Interviewer: The target is the putative transcriptional regulator Nlp from Gammaproteobacteria.

Target sequence: MADLDWHNAKIIAELRMKAQKSLRQLSEENELSPNTLAQALQRPYPKAERIIAAAIGVSPQTIWPSRYNTDGSTSRRKGKRSIAKSNPDYIAIEYKGGKK

Starting binder: SPAYEFKKREMALRREVLALLSKAVSEGSFADVKSRFLSAFEEAGDSNNLKDVAAAEDEEDLEDSIYDMGMGGLMVAKAALQ

Folding the sequences together gives this model.
Amino acid sequence: MADLDWHNAKIIAELRMKAQKSLRQLSEENELSPNTLAQALQRPYPKAERIIAAAIGVSPQTIWPSRYNTDGSTSRRKGKRSIAKSNPDYIAIEYKGGKK
Amino acid sequence: SPAYEFKKREMALRREVLALLSKAVSEGSFADVKSRFLSAFEEAGDSNNLKDVAAAEDEEDLEDSIYDMGMGGLMVAKAALQ
């Protein structure tokens, strides 16, 4: 599923080719914080996904098929990634290194 | 390490803020919570969080904003929800 998602570099290139914009420029045009749309590259974020996809001229499911169900609804509607769920060992590794 | 402890606190605070958001919306309304967030972030001078909160159209948009907040933004959001 994630293997079919566009690479981040492809998303950025397509935005440049189709809309002649950066993610920062697109964020600012939508009255969002400059880094907000770039968060969709890192995690499910349905609002940002719709804005990026519309600027490129495709559906969000075309760019991120792994984030959507077959009926078009988001499979990760909450848009969150629990840092503890997605990378629980990250914190433990650094903390233990500091103790020893 | 200080970085590990800071990140642990940040993640715990984010989970707490998300829970408080859900409760506040269910007990009141999205519009009330959004207004409280707008006031709090304006007072704190946090223009980026203010922009993203102002653009929020529903609770899920606020959740996405909270996911992107750093420790300072999370503390402001918590205070606004209490």

All structures and effects on binding here are computed predictions, not laboratory measurements.

The first mutant changes the binder by A3→H, A56→W and E63→D. How does it fare?

Designer: It is predicted to bind far worse. In the starting binder, A3 in helix 1 and A56 in a loop make no lasting target contact, and E63 in helix 4 only grazes target K80. The mutant cannot be placed reliably on the target, which those sparse contacts don't explain. The starting design remains the parent.

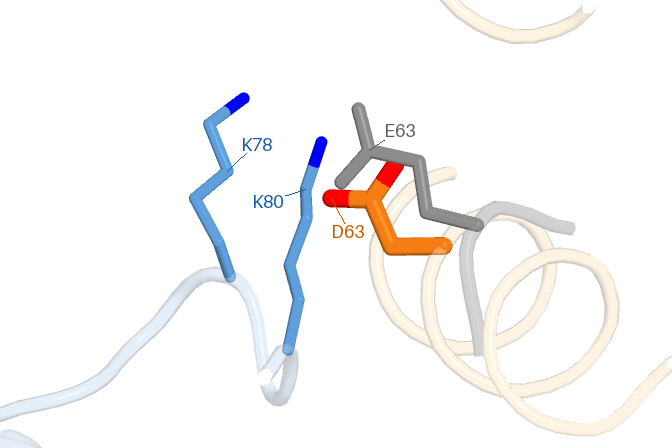
E63→D overlaid on the parent's pose near target K78 and K80, with the old side chain gray, the new one orange and target residues blue. Each close-up shows one of several predicted models, with close polar atoms joined by dashes; the text counts only contacts that most of the models share.

Interviewer: What about M11→E, G45→P and N48→F?

Designer: That is a large predicted loss. The parent's M11, in helix 1, rests against target I91, and its N48, in helix 3, against target S33, while its loop residue G45 has no steady partner. No dependable binding mode emerges for the mutant. Phenylalanine might crowd the interface, or proline might distort the loop, but the effects can't be separated.

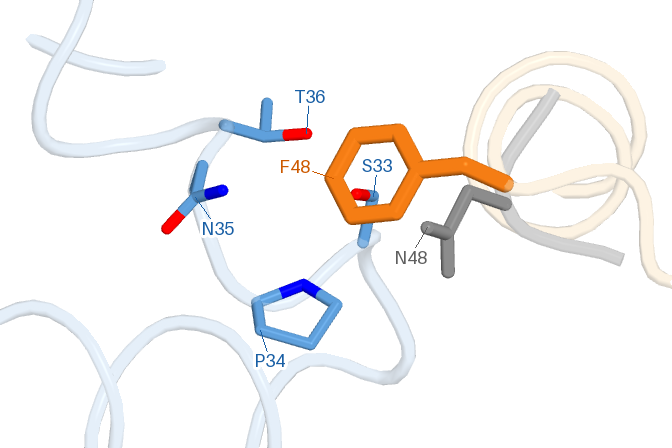
N48→F overlaid on the parent's pose, beside target S33, P34, N35 and T36.

Interviewer: And R14→K with D64→L and D68→F?

Designer: Predicted affinity decreases. Binder position 14, in helix 1, stays out of contact. In helix 4, D64 and D68 both form salt bridges with target R43, and D64 adds a backbone hydrogen bond to it. Their replacements offer only packing: leucine against target R43 and Y45, phenylalanine against those as well as Q39 and Q42.

The binder also shifts. Its D52 gains a hydrogen bond to target S33, and its E57 takes over from D61 in pairing with target K47. My inference is that hydrophobic contact doesn't repay the loss of carboxylates around the arginine.

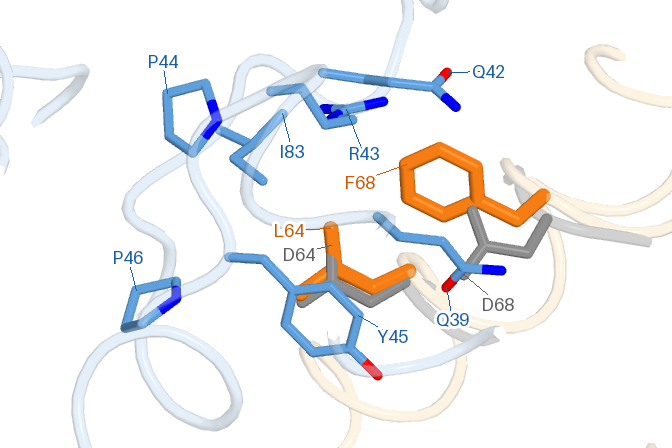
D64→L and D68→F near target Q39, Q42, R43 and Y45, with the parent overlaid on the new pose.

Interviewer: What does D58→T do alone?

Designer: It is computed to be strongly unfavorable. Binder D58 lies in the loop before helix 4 and has no stable target contact, yet the threonine version has no trustworthy placement. The contacts offer no explanation.

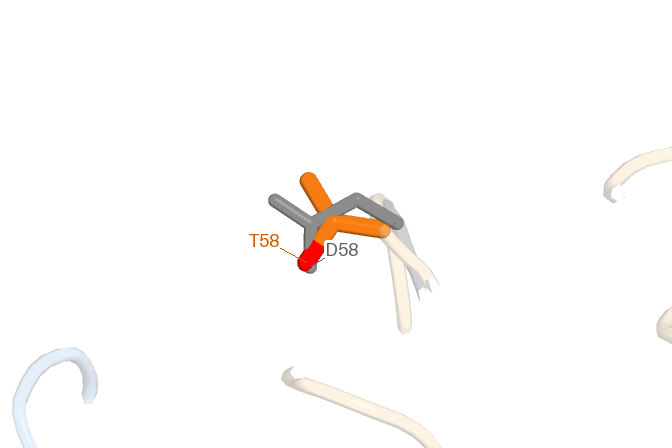
D58→T overlaid on the parent's pose, with no target residue near enough to draw.

Interviewer: How about D61→R?

Designer: Predicted affinity decreases sharply. The parent's D61, in helix 4, forms a salt bridge with target K47, and with arginine there the complex becomes uncertain. A longer, positive side chain facing a lysine plausibly brings both repulsion and crowding.

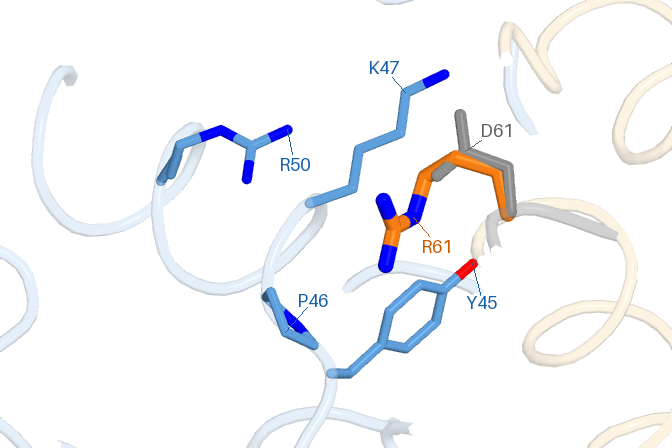
D61→R overlaid on the parent's pose, near target Y45, P46, K47 and R50.

Interviewer: Suppose we combine K51→Q, D52→P and D61→N.

Designer: That mutant badly underperforms in silico. In helix 3 of the parent, K51 leans on target L32, while D52 hydrogen-bonds to target T36 and the backbone of target S33. Proline can't supply those side-chain bonds and tends to disrupt helices, and asparagine at binder position 61 removes the charge facing target K47. Any of the changes could be why no clear binding mode remains.

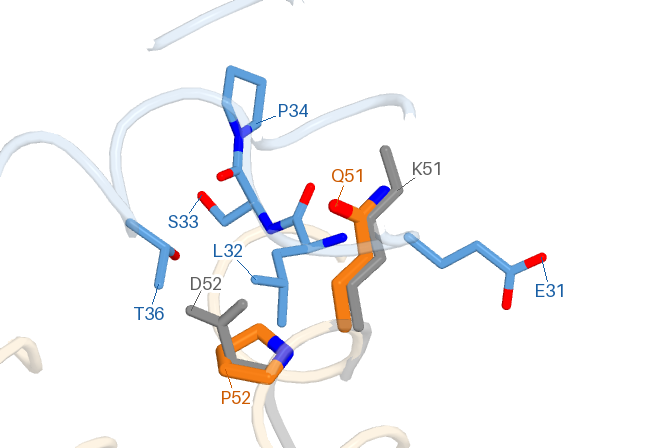
D52→P and K51→Q overlaid on the parent's pose, beside target L32, S33 and T36.

Interviewer: What happens with K7→I, L18→E and D52→S?

Designer: They bring a large predicted loss, with no reliable arrangement on the target. Binder K7 and L18, in helix 1, have no regular target partners. Serine at 52 can still hydrogen-bond, but it is shorter than aspartate and uncharged, so it may serve target S33 and T36 less well. The helix 1 changes could also disturb the fold.

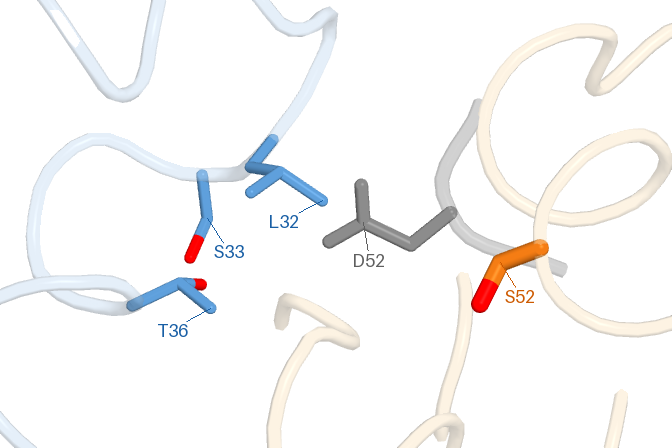
D52→S with target L32, S33 and T36.

Interviewer: And K8→F, R14→T and E63→V?

Designer: The combination is computed to be highly unfavorable. The parent's K8 and R14, in helix 1, don't engage the target, and its E63 just brushes target K80. The mutant's position is unresolved, for reasons these contacts don't reveal.

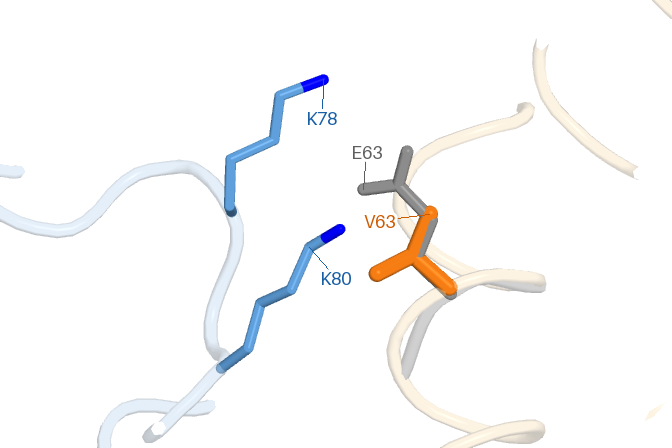
E63→V overlaid on the parent's pose, near target K78 and K80.

Interviewer: What does Y67→E give?

Designer: It is predicted to bind far better and becomes the parent. At this helix 4 position, tyrosine and glutamate both lie against target R43, though the binder's pose shifts. Another negative charge may suit that arginine and the basic residues nearby. No new salt bridge appears, however, so the electrostatic explanation is an inference.

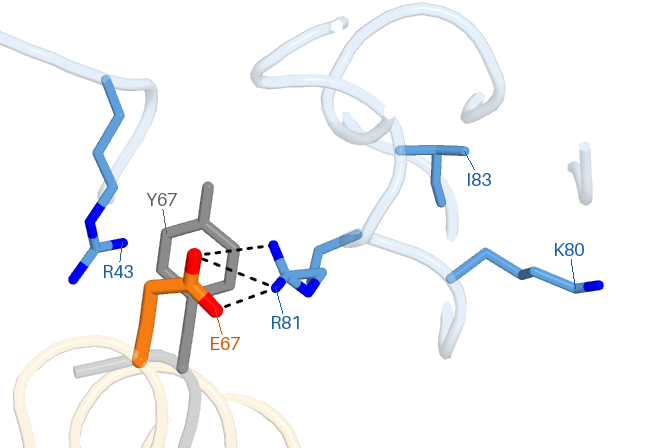
Y67→E with target R43, K80, R81 and I83.

Interviewer: On that parent, how do D52→V, E57→L and D61→S fare?

Designer: Predicted affinity decreases steeply, and the binder has no well-defined placement. Valine can't reproduce the hydrogen bonds from binder D52 to target S33 and T36, and serine can't replace the salt bridge from binder D61 to target K47. The parent's loop residue E57 only skims target K47 and R50. Removing these acids together probably costs both specific bonds and general attraction.

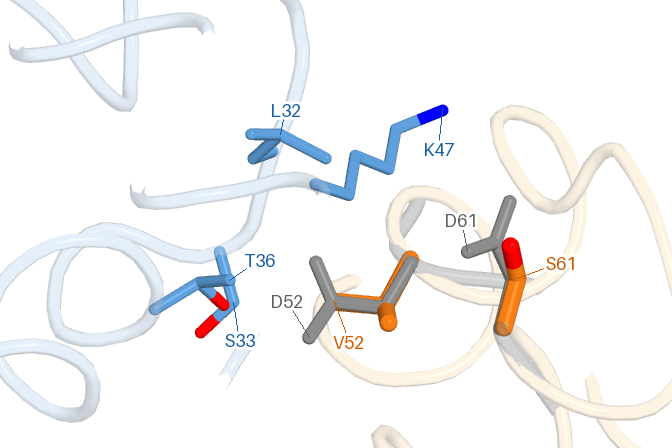
D52→V and D61→S overlaid on the parent's pose, with target L32, S33, T36 and K47.

Interviewer: What about E10→K, M11→A and E57→D?

Designer: This mutant outperforms the parent in silico, so all three changes are carried forward. Binder positions 10 and 11, in helix 1, have no steady contact before or after, as M11 no longer rests on target I91 in this parent. The pose adjusts, and binder D57 forms a salt bridge with target K47, which glutamate only grazed. The shorter side chain may position its charge better, although this mutant doesn't isolate that change.

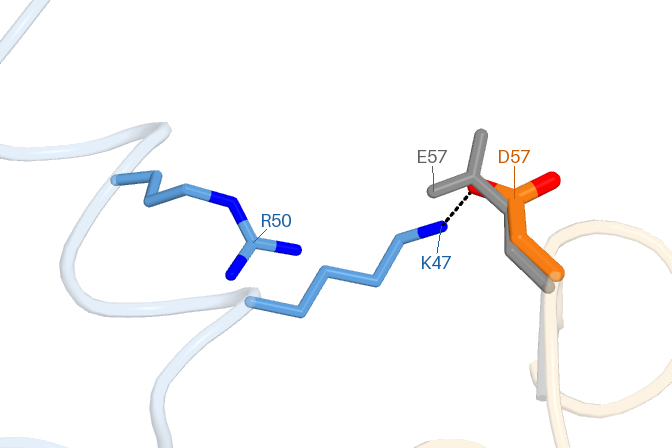
E57→D with target K47 and R50.

Interviewer: And A56→V, next door in the loop?

Designer: It is predicted to bind worse. Binder A56 lightly touches target K47, whereas valine keeps no lasting contact. The binder moves, losing the salt bridges from its D61 to target K47 and from its D64 to target R76. The branched side chain may fit the loop less well and so displace other contacts.

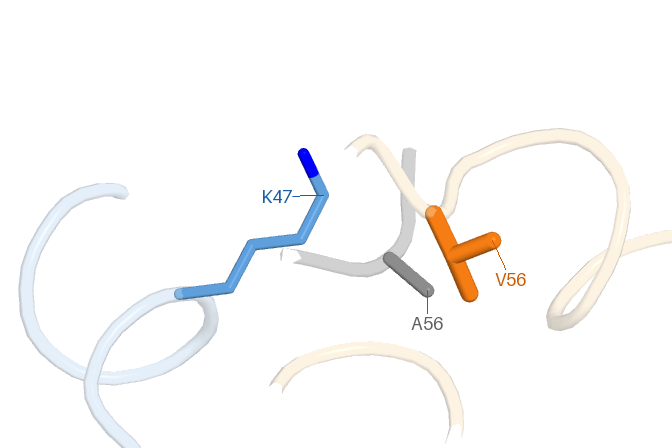
A56→V beside target K47.

Interviewer: How do N48→Q, E59→Q and D61→W do together?

Designer: They give a large predicted loss. In the parent, N48 sits against target S33, E59 in helix 4 has no consistent partner, and D61 both touches and pairs with target K47. The mutant yields no credible complex. A bulky, neutral tryptophan beside that lysine is a reasonable suspect, but the glutamines may contribute.

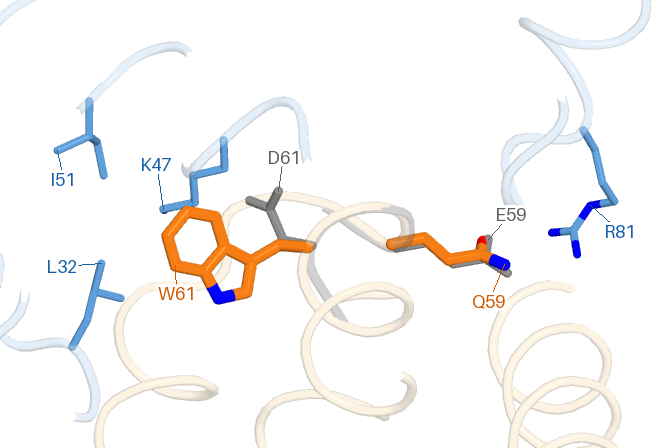
D61→W and E59→Q overlaid on the parent's pose, with target L32, K47, I51 and R81.

Interviewer: What does E63→D do by itself?

Designer: It is computed to be very unfavorable. Binder E63 holds no steady target contact in this parent, yet shortening it by one methylene leaves the binding mode undetermined. The contacts don't account for this, and keeping the charge is evidently not enough.

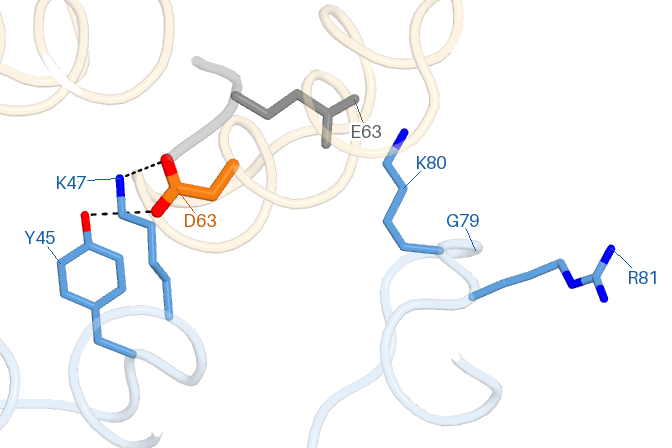
E63→D with target Y45, K47, G79, K80 and R81.

Interviewer: And A54→E, D57→K and E60→D?

Designer: That mutant is predicted to bind much worse and has no dependable pose. Binder A54, in helix 3, is out of contact, but binder D57 pairs with target K47, and E60 in helix 4 with target R76. Lysine at 57 would set like charges side by side, a plausible cause, though the other changes may matter too.

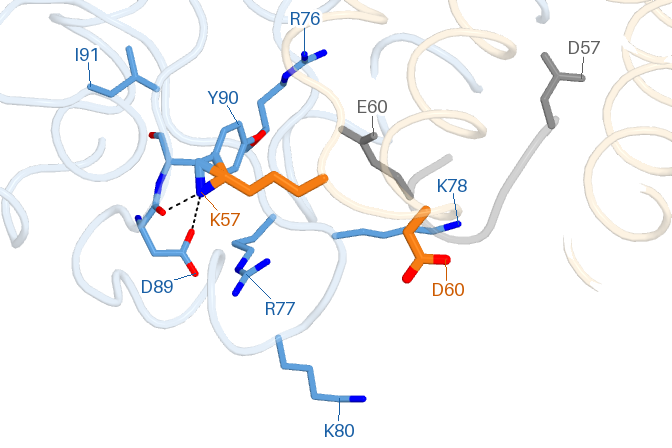
E60→D and D57→K, with target residues including R76, R77, K78 and K80.

Interviewer: What about L13→V, D58→T and S65→V?

Designer: The result is a predicted gain, and all three are kept. Binder positions 13, in helix 1, and 58, in the loop, stay without steady contacts. In helix 4, V65 just reaches target Y45, where serine had no regular partner. The pose shifts, and the salt bridges from binder E60 to target R76 and from binder D61 to target K47 disappear, so the contacts don't readily explain the gain. D58→T alone is a large predicted loss in the starting design, which suggests that its effect depends on the surrounding sequence.

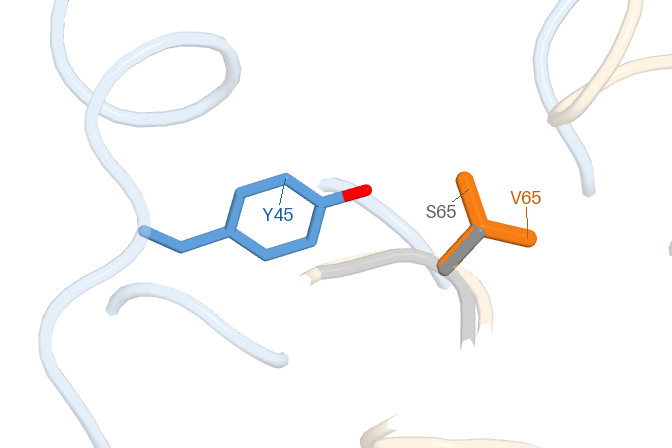
S65→V beside target Y45, with the parent overlaid on the new pose.

Interviewer: Which design comes out best overall?

Designer: That last mutant, carrying E10→K, M11→A, L13→V, E57→D, D58→T, S65→V and Y67→E. It is predicted to bind far better than the start, with a confidently modelled interface.

Final binder: SPAYEFKKRKAAVRREVLALLSKAVSEGSFADVKSRFLSAFEEAGDSNNLKDVAAADTEEDLEDVIEDMGMGGLMVAKAALQ

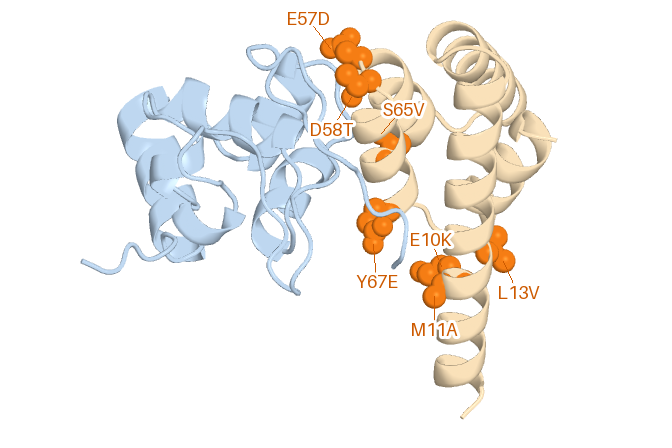
The whole final complex, with the target pale blue, the binder pale orange and side chains that differ from the start as orange spheres.

Interviewer: So what does this target want from a binder?

Designer: The predictions favor acidic side chains around target R43 and K47. Binder D64 and D68 form salt bridges with R43 while resting against target Y45 and Q39 respectively, and glutamate at binder position 67 is strongly preferred to tyrosine. Target K47 receives a salt bridge from binder D57, a backbone hydrogen bond from A55 and packing from D61. Aspartate looks the safest choice at 61, even though its salt bridge is absent from the final model.

In helix 3, the favored designs keep binder D52 for hydrogen bonds to target S33 and T36, with binder N48 and K51 lying against target S33 and L32. They also keep a small alanine at 56 and glutamate at 63.

The predictions argue against positive charges facing target K47, hydrophobic replacements for the binder's D64 and D68 pair, and giving up its D52. Much of that evidence comes from combined changes, so it says more about each patch than about any single residue.